Shaping a Nanobody Interface Against LBJ_1240

The target was the UPF0235 protein LBJ_1240 from Leptospira borgpetersenii serovar Hardjo-bovis.

Target sequence: MKFTVRVKPNSKKIFFRKEEDGSVTIAVREPALEGKANEAVIETISREMKIPKRKIRIVSGEKGKKKTIEIDP

Starting nanobody, numbered sequentially along the chain: QVQLVESGGGLVQAGGSLRLSCAASGSISSFHNVGWYRQAPGKQRELVAAIYAKILTLYADSVKGRFTLSRDNAKNTVYLQMNSLKPEDTAVYYCNVGDDREYWGQGTQVTVSS

The predicted pose of the binder on its target:
């Protein structure tokens, strides 16, 4: 199952917020480059949604702020 | 321990509707995640719809716009409203709740004839 995440990198505040359009905004401290923000996004989803990290994948937008997340069954 | 019992399955013509219920023997209000899976003969089980973190409801692409997942914590029940049913929706449907430990029902058969 897939959903859209908008990432705010280099944030002083870490948060997870559901938006009215059904997307999710995730703020992380890590920069957008070198995959560090992507790791932080996966960790945040795992913690906030109570899902093992192994079930969470970024399937598009790996280098962008707008990412498509897939959750495995 | 929580026991789950699905009901509401059956035989229905294509284009029809069914409402599945999943009654829990205990409180489900504390569980962050609830959902429905289905398994057709000879296929792997697939996730149909889930509520994550109590607030994020997601659907498989094949059922978006036709199925609606809801939970009623006061009744300890999870529902799946299935509209515009297709023969491809034929499967055993399983209710699932849980965070660290998952609980599953025994399933209810849905058969959609053309």
């Amino acid at each position: 199952m897939k959903f859209t995440v908008r990432v705010k990198p280099n944030s002083k505040k870490i948060f997870f917020r559901k938006e009215e359009d059904g997307s999710v905004t995730i703020a992380v401290r890590e920069p957008a480059l070198e995959g560090k923000a992507n790791e932080a996004v996966i960790e945040t989803i795992s913690r906030e949604m109570k899902i093992p990290k192994r079930k969470i994948r970024i399937v598009s937008g790996e280098k962008g702020k707008k990412k498509t997340i897939e959750i495995d069954p | 321990q929580v026991q789950l019992v699905e009901s509401g399955g059956g035989l229905v013509q294509a284009g029809g509707s069914l409402r599945l219920s999943c009654a829990a023997s205990g409180s489900i209000s504390s569980f962050h995640n609830v959902g429905w899976y289905r398994q057709a003969p000879g296929k792997q089980r697939e996730l149909v719809a889930a509520i994550y973190a109590k607030i994020l409801t997601l659907y498989a692409d094949s059922v978006k716009g036709r199925f609606t997942l809801s939970r009623d914590n006061a009744k300890n029940t999870v529902y799946l409203q299935m509209n515009s049913l297709k023969p491809e929706d034929t499967a055993v449907y399983y209710c699932n709740v849980g965070d660290d430990r998952e609980y599953w029902g025994q399933g209810t058969q849905v058969t959609v004839s053309s």

Every structure and every change in binding described here came from computation, not measurement.

The first variant combined N33K, L56P and Y59H, and it was predicted to weaken binding. In the starting binder, N33 of CDR1 hydrogen-bonded to the backbone of target M49 and K50. In CDR2, L56 lay against target F3, K18, V24 and M49, while Y59 only grazed M1. The variant could not be placed on the target with confidence. Proline restricts the backbone and has less reach than leucine, so it may have disturbed CDR2, but the three swaps could not be judged separately. The starting design remained the baseline.

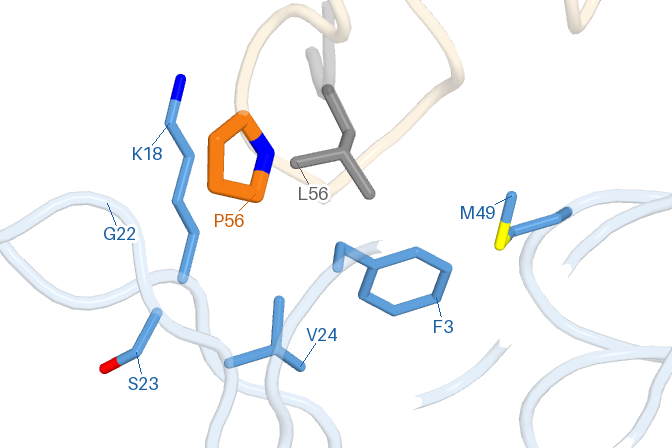
L56P near target F3, K18, V24 and M49, with the old side chain in gray, the new one in orange and the target's residues in blue. Each close-up shows one of several predicted models, with close polar atoms joined by dashes; the discussion ignores those that don't recur across predictions.

According to the prediction, N33D with Y52R made the binder worse at holding the target. The ring of Y52, in CDR2, had rested on target M49, I51 and I71, a hydrophobic patch likely to be a poor home for arginine. Aspartate at 33 lacked the amide with which asparagine can donate hydrogen bonds to backbone carbonyls. No reliable pose emerged to show which mattered more, and neither swap was kept.

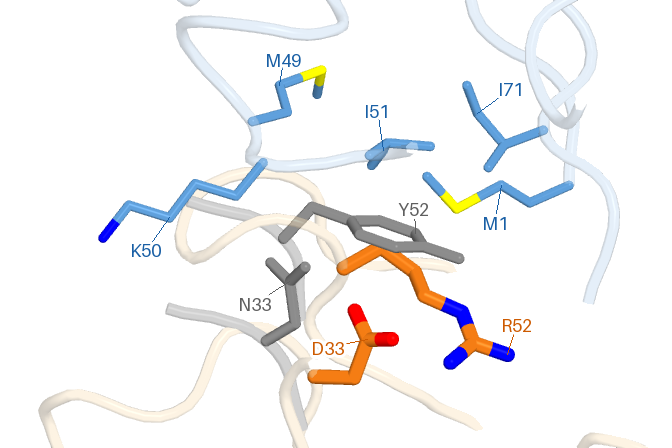
Y52R and N33D with target M49, K50, I51 and I71.

Per the model, G98K probably gave a large boost in affinity. Glycine at this CDR3 position had made no lasting contact, whereas lysine hydrogen-bonded to the backbone of target K50. That residue lies just beyond a helix containing E48 and M49, and the exposed carbonyls at a helix end are good partners for a positive side chain, which may explain the gain. Elsewhere, binder H32 gained a hydrogen bond to the E48 backbone and I55 met F16, while N33 lost its bond to K50 and Y52 lost contact with I71. This variant became the baseline.

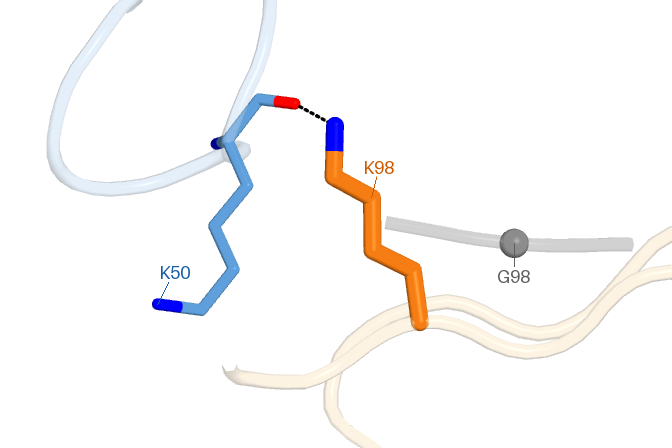
G98K beside target K50.

Under H32V and Y52F, predicted affinity went up. Valine at 32 in CDR1 gave up the histidine's hydrogen bond to target E48 but still leaned on K50. Phenylalanine at 52 kept the contacts with M49 and I51 and added I71 and P73, suggesting that the ring settled more easily among nonpolar residues without its hydroxyl. Binder A53 also reached target F16, and I55 reached R17. The credit belonged to the pair, and both swaps were carried forward.

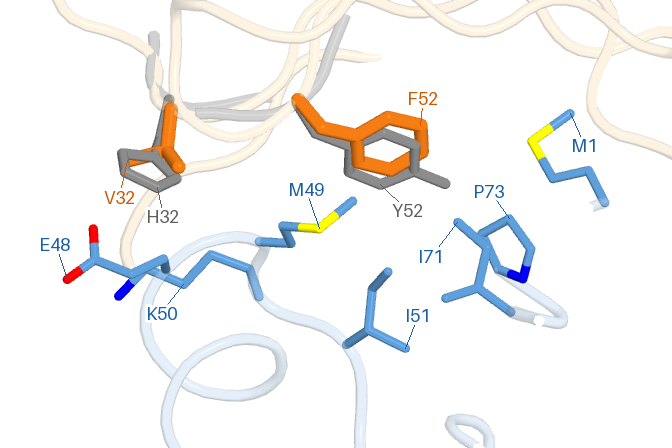
Y52F and H32V with target E48, M49, K50, I51, I71 and P73.

Together, N33K, F52M and K98R improved predicted binding. Arginine at 98 hydrogen-bonded to the backbone of target M49 as well as K50, something its broad guanidinium group is well built to do. Lysine at 33 lost the asparagine's bond to M49 and instead lay against P73, so arginine may have taken over the role that N33 once played. Methionine at 52 retained M49 and P73 but let go of I51 and I71. Binder V32 gained contact with M49 as L56 lost it. All three swaps entered the baseline, including N33K, which had fared poorly earlier with different partners and a different starting point.

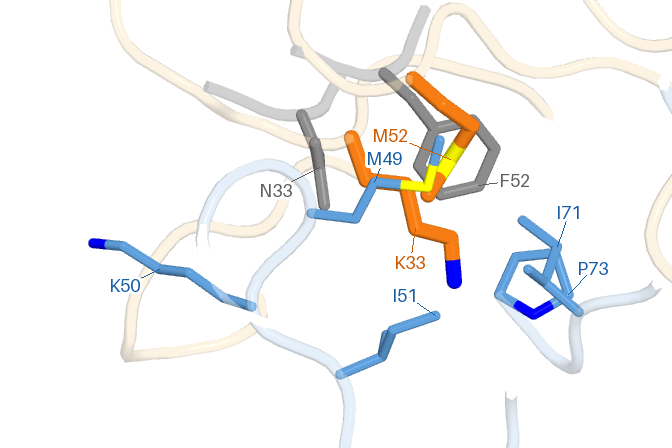
F52M and N33K with target M49, K50, I51, I71 and P73.

According to the prediction, R98Q made the binder much worse at holding the target. Glutamine only brushed target K50, and the backbone hydrogen bonds to M49 and K50 disappeared. Binder K33, L47 and M52 all lost contact with P73 too. Glutamine can donate hydrogen bonds, but it is shorter than arginine and uncharged, so reach, charge or both seemed to matter here. The baseline kept R98.

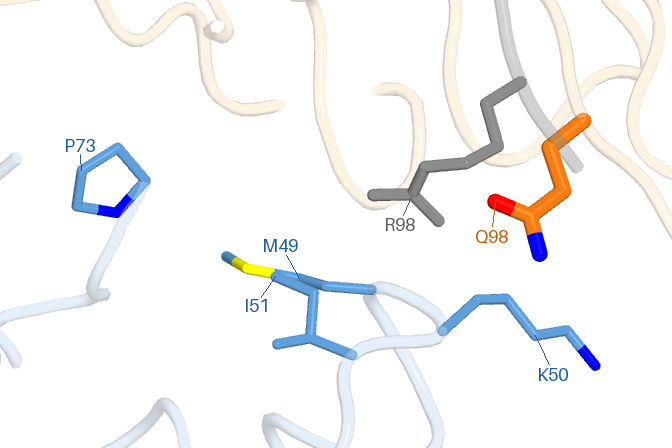
R98Q with target M49, K50, I51 and P73.

Per the model, V32N, I55Q and R98D together probably lowered affinity sharply. The variant had no dependable pose. Two swaps put polar amides in place of nonpolar side chains, at V32 against target M49 and K50, and at I55 of CDR2 against F16, R17 and K18. The third offered a negative charge to the backbone oxygens that R98 had bonded. That reversal was a likely cause, though it was not isolated, and the variant was dropped.

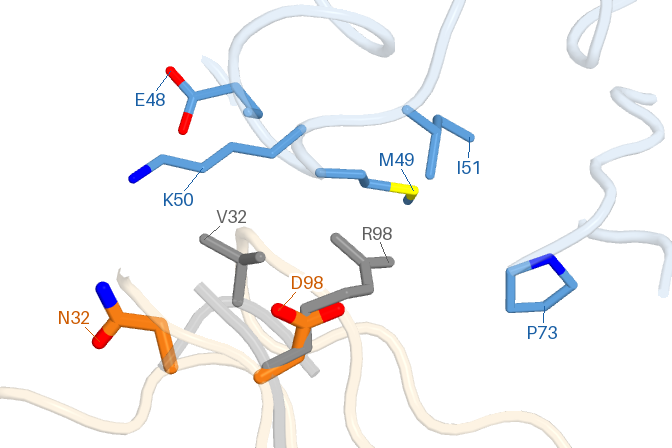
R98D and V32N laid onto the baseline's pose, near target E48, M49, K50 and P73.

Under A53F alone, computed affinity went down steeply. The alanine methyl in CDR2 had sat against target F16 and E48, between a strand and the helix. With phenylalanine there, the model found no convincing placement for the binder. The simplest inference was that the gap had no room for a ring, however hydrophobic. Alanine stayed.

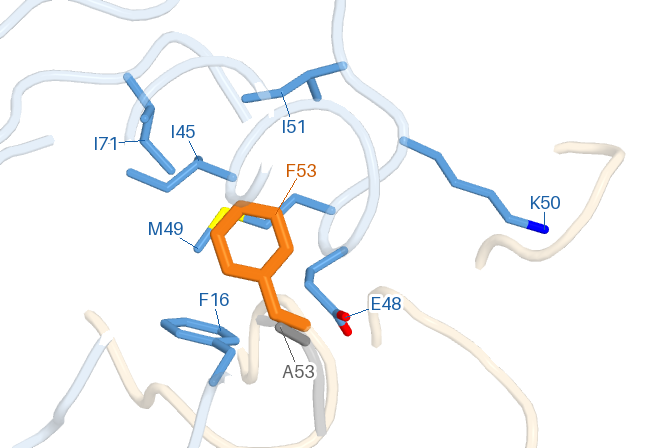
A53F laid onto the baseline's pose, among target F16, I45, E48 and M49.

M52G with L58R greatly weakened predicted binding. M52 had covered target M49 and P73, and L58, further along CDR2, had covered M1 and F3. Glycine removed one hydrophobic side chain, and arginine brought a charge to the site of the other. Either change could have undermined the packing, and the pose was too uncertain to distinguish them. The baseline was unchanged.

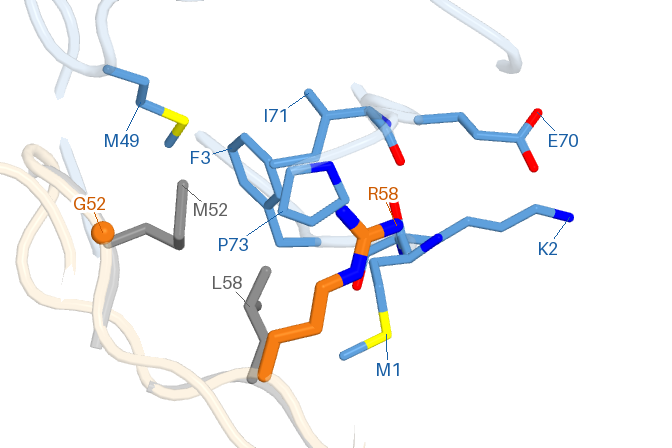
L58R and M52G laid onto the baseline's pose, near target M1, F3, M49 and P73.

According to the prediction, L58I left the binder far worse at holding the target. Isoleucine still touched target M1 and F3, so the local contacts did not explain the loss. Further away, binder M52 picked up M1, while K33, L47 and M52 all parted from P73. Isoleucine branches closer to the backbone than leucine, and that difference in shape may have shifted how the binder sat. Leucine was retained.

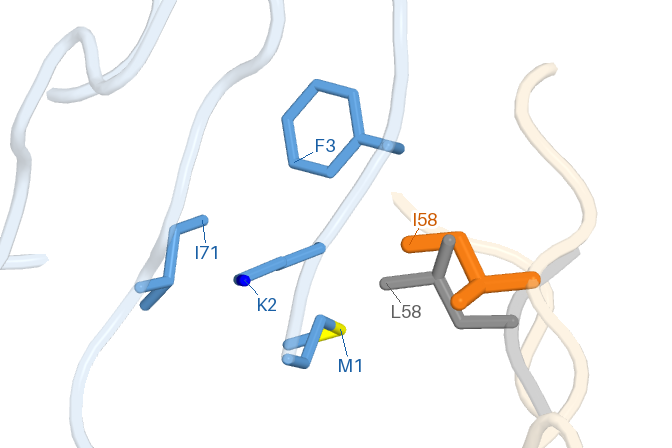
L58I with target M1, K2, F3 and I71.

Per the model, M52F, A53S and Y59F together probably cut affinity by a wide margin. Phenylalanine at 52 touched target M49 but not P73. Serine at 53 exchanged the alanine's packing on F16 and E48 for a hydrogen bond to the E48 backbone, and position 59 still only skimmed M1. Binder K33 also lost P73, and R98 lost its bond to K50. Phenylalanine at 52 had belonged to an earlier baseline, so it was not unsuitable in every setting. The new hydrogen bond evidently did not offset the losses, and the variant was set aside.

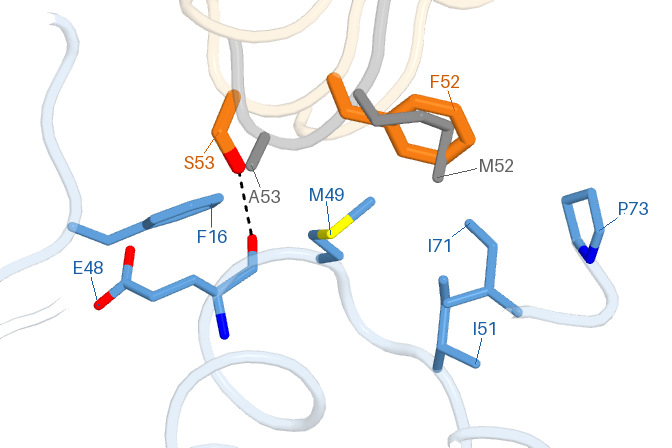
M52F and A53S with target F16, E48, M49 and P73.

Under V32F, A53R and R98E, expected affinity fell a long way. No trustworthy pose was obtained. The swaps enlarged the residue facing target M49 and K50, put a long side chain where alanine had met F16 and E48, and replaced the hydrogen-bond donor at 98 with an acid. The last two echoed earlier losses at those positions, so little could be concluded about V32F itself. None was adopted.

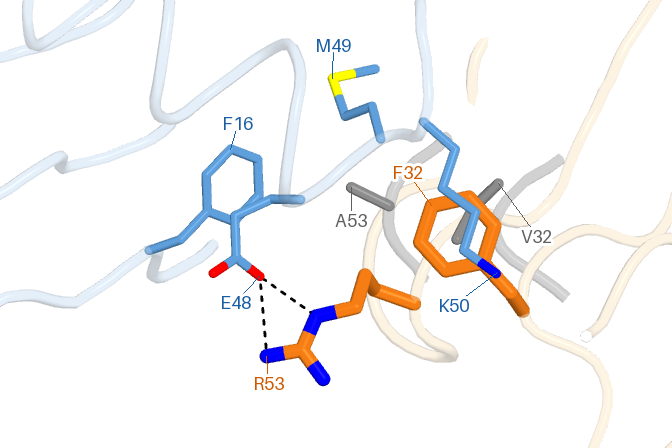
A53R and V32F with target F16, E48, M49 and K50.

Y59L had essentially no effect on predicted binding. Tyrosine and leucine alike made only glancing contact with target M1. This position appeared to lie at the rim of the interface, where an aromatic ring was dispensable, in contrast to its sensitive neighbor L58. With nothing gained, the baseline kept Y59.

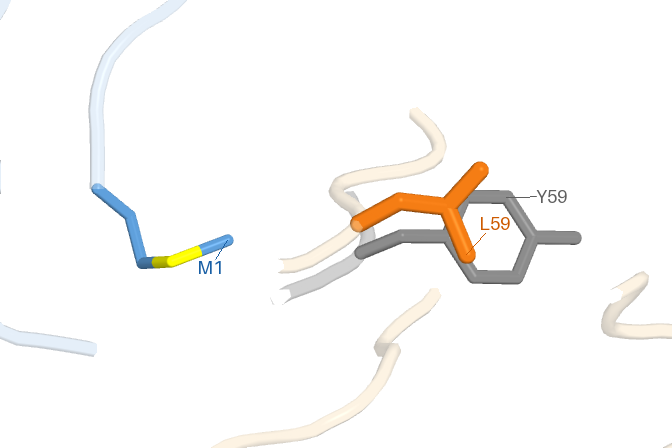
Y59L beside target M1.

According to the prediction, V32Y with D99T made the binder much poorer at holding the target. Valine had fitted against target M49 and K50, whereas D99 in CDR3 had scarcely met K50. The variant's position on the target was unresolved. Crowding by tyrosine was a plausible cause, although removing an acid near K50 or altering the CDR3 loop could also have contributed. Both swaps were discarded.

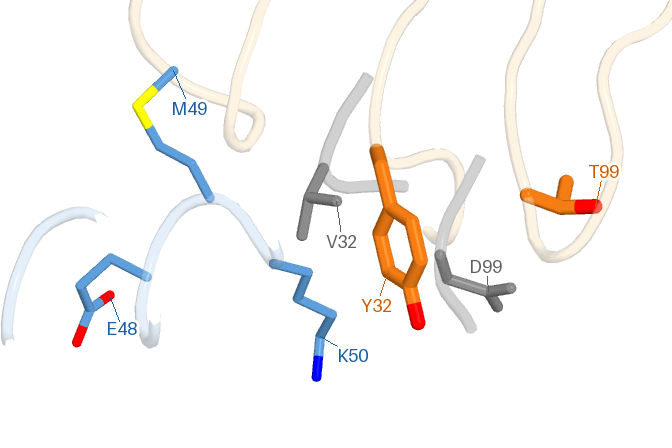
V32Y and D99T with target E48, M49 and K50.

Per the model, V32I with Y59I probably reduced affinity greatly. Again there was no reliable pose from which to read new contacts. Isoleucine is only one carbon larger than valine, so the result might have reflected a tight fit against target M49 and K50. However, the tolerance for leucine at 59, on the fringe near M1, did not guarantee tolerance for isoleucine, and the cause remained open. The baseline stood.

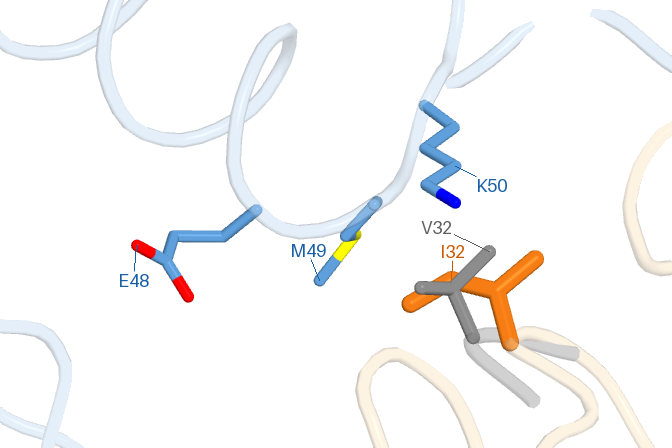
V32I with target E48, M49 and K50.

Under V32G, Y59F and D100T, modelled affinity went down. Glycine at 32 made only faint contact with target E48, M49 and K50, and position 59 remained marginal. D100 in CDR3 had lain against target K50 and formed a salt bridge with it, whereas threonine made no persistent contact. Framework Y37 gained a hydrogen bond to the P73 backbone, apparently too little to make up for the lost packing and charge pairing. The swaps were not kept.

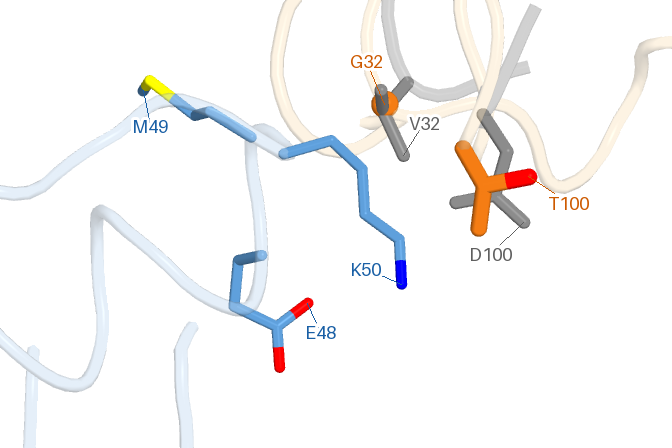
V32G and D100T with target E48, M49 and K50.

R98S on its own severely weakened predicted binding. Serine made no stable contact where arginine had bonded to the backbone of target M49 and K50, and binder K33 and M52 again came away from P73. As with glutamine, a shorter, neutral side chain failed to stand in for arginine, suggesting that R98 also steadied the neighboring contacts. It remained in the baseline.

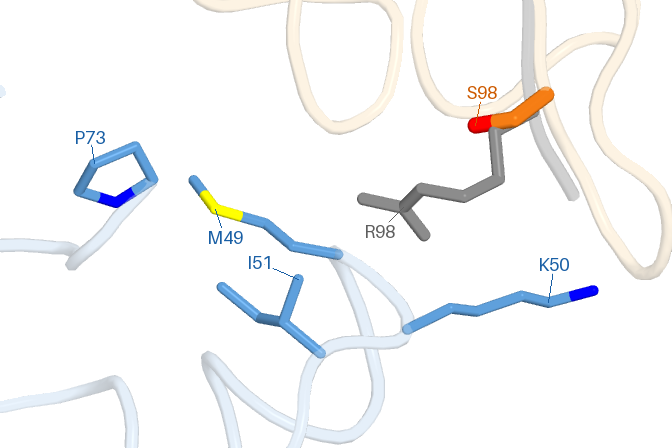
R98S with target M49, K50, I51 and P73.

According to the prediction, M52Y, I55V and R98S made the binder far less able to hold the target. Tyrosine at 52 touched target M49 and I51 instead of M49 and P73. Valine at 55 lost the isoleucine's packing along F16, R17 and K18, only brushing K18, and serine at 98 again found no steady partner. Binder L56 gained V24 and M49, but K33 lost P73 and A53 lost E48. Since R98S had caused a large loss alone, the other swaps could be said only to have failed to rescue it. The variant was not adopted.

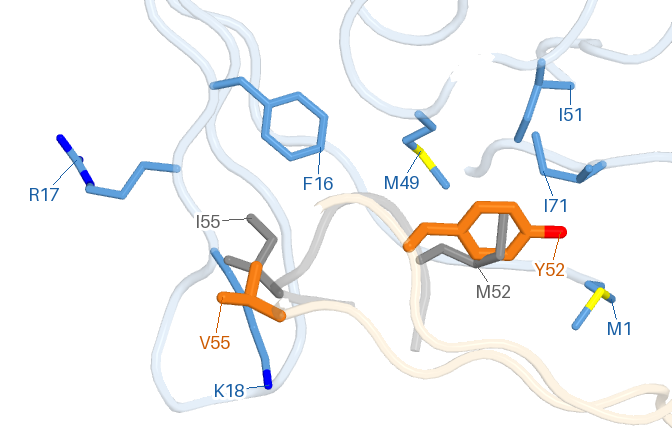
M52Y and I55V with target F16, R17, K18, M49 and I51.

The best design overall was the baseline established by the fifth variant, which differed from the start by H32V, N33K, Y52M and G98R. It had a confidently modelled interface and was predicted to bind far better than the starting nanobody.

Final sequence: QVQLVESGGGLVQAGGSLRLSCAASGSISSFVKVGWYRQAPGKQRELVAAIMAKILTLYADSVKGRFTLSRDNAKNTVYLQMNSLKPEDTAVYYCNVRDDREYWGQGTQVTVSS

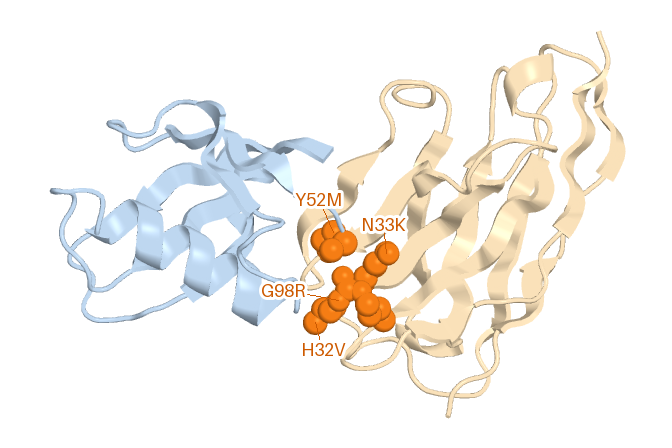
The whole final complex, with the target in pale blue, the binder in pale orange and the side chains that differ from the start as orange spheres.

The predictions favored, above all, a long, positively charged hydrogen-bond donor at binder position 98, directed at the target backbone where the helix ends at M49 and K50. Lysine served, and arginine was present in the best design. Around it, they favored a compact valine at 32 against M49 and K50, and an aspartate at 100 paired with the K50 side chain, although neither was tested alone.

The rest of the favored interface relied on closely fitted packing. On the binder, leucine at 58 covered target M1 and F3, L56 met F3, isoleucine at 55 lay along F16 to K18, and a small alanine at 53 sat against F16 and E48. A hydrophobic residue at 52, methionine in the best design, covered M49 and joined K33 and framework L47 around P73, where contact was repeatedly lost in poorer variants. Position 59 tolerated leucine in place of tyrosine. The predictions argued most directly against shorter neutral residues at 98, a bulky ring at 53 and isoleucine at 58. Acids at 98, larger residues at 32 and arginine at 52 or 58 were also disfavored, but only on the evidence of combined swaps.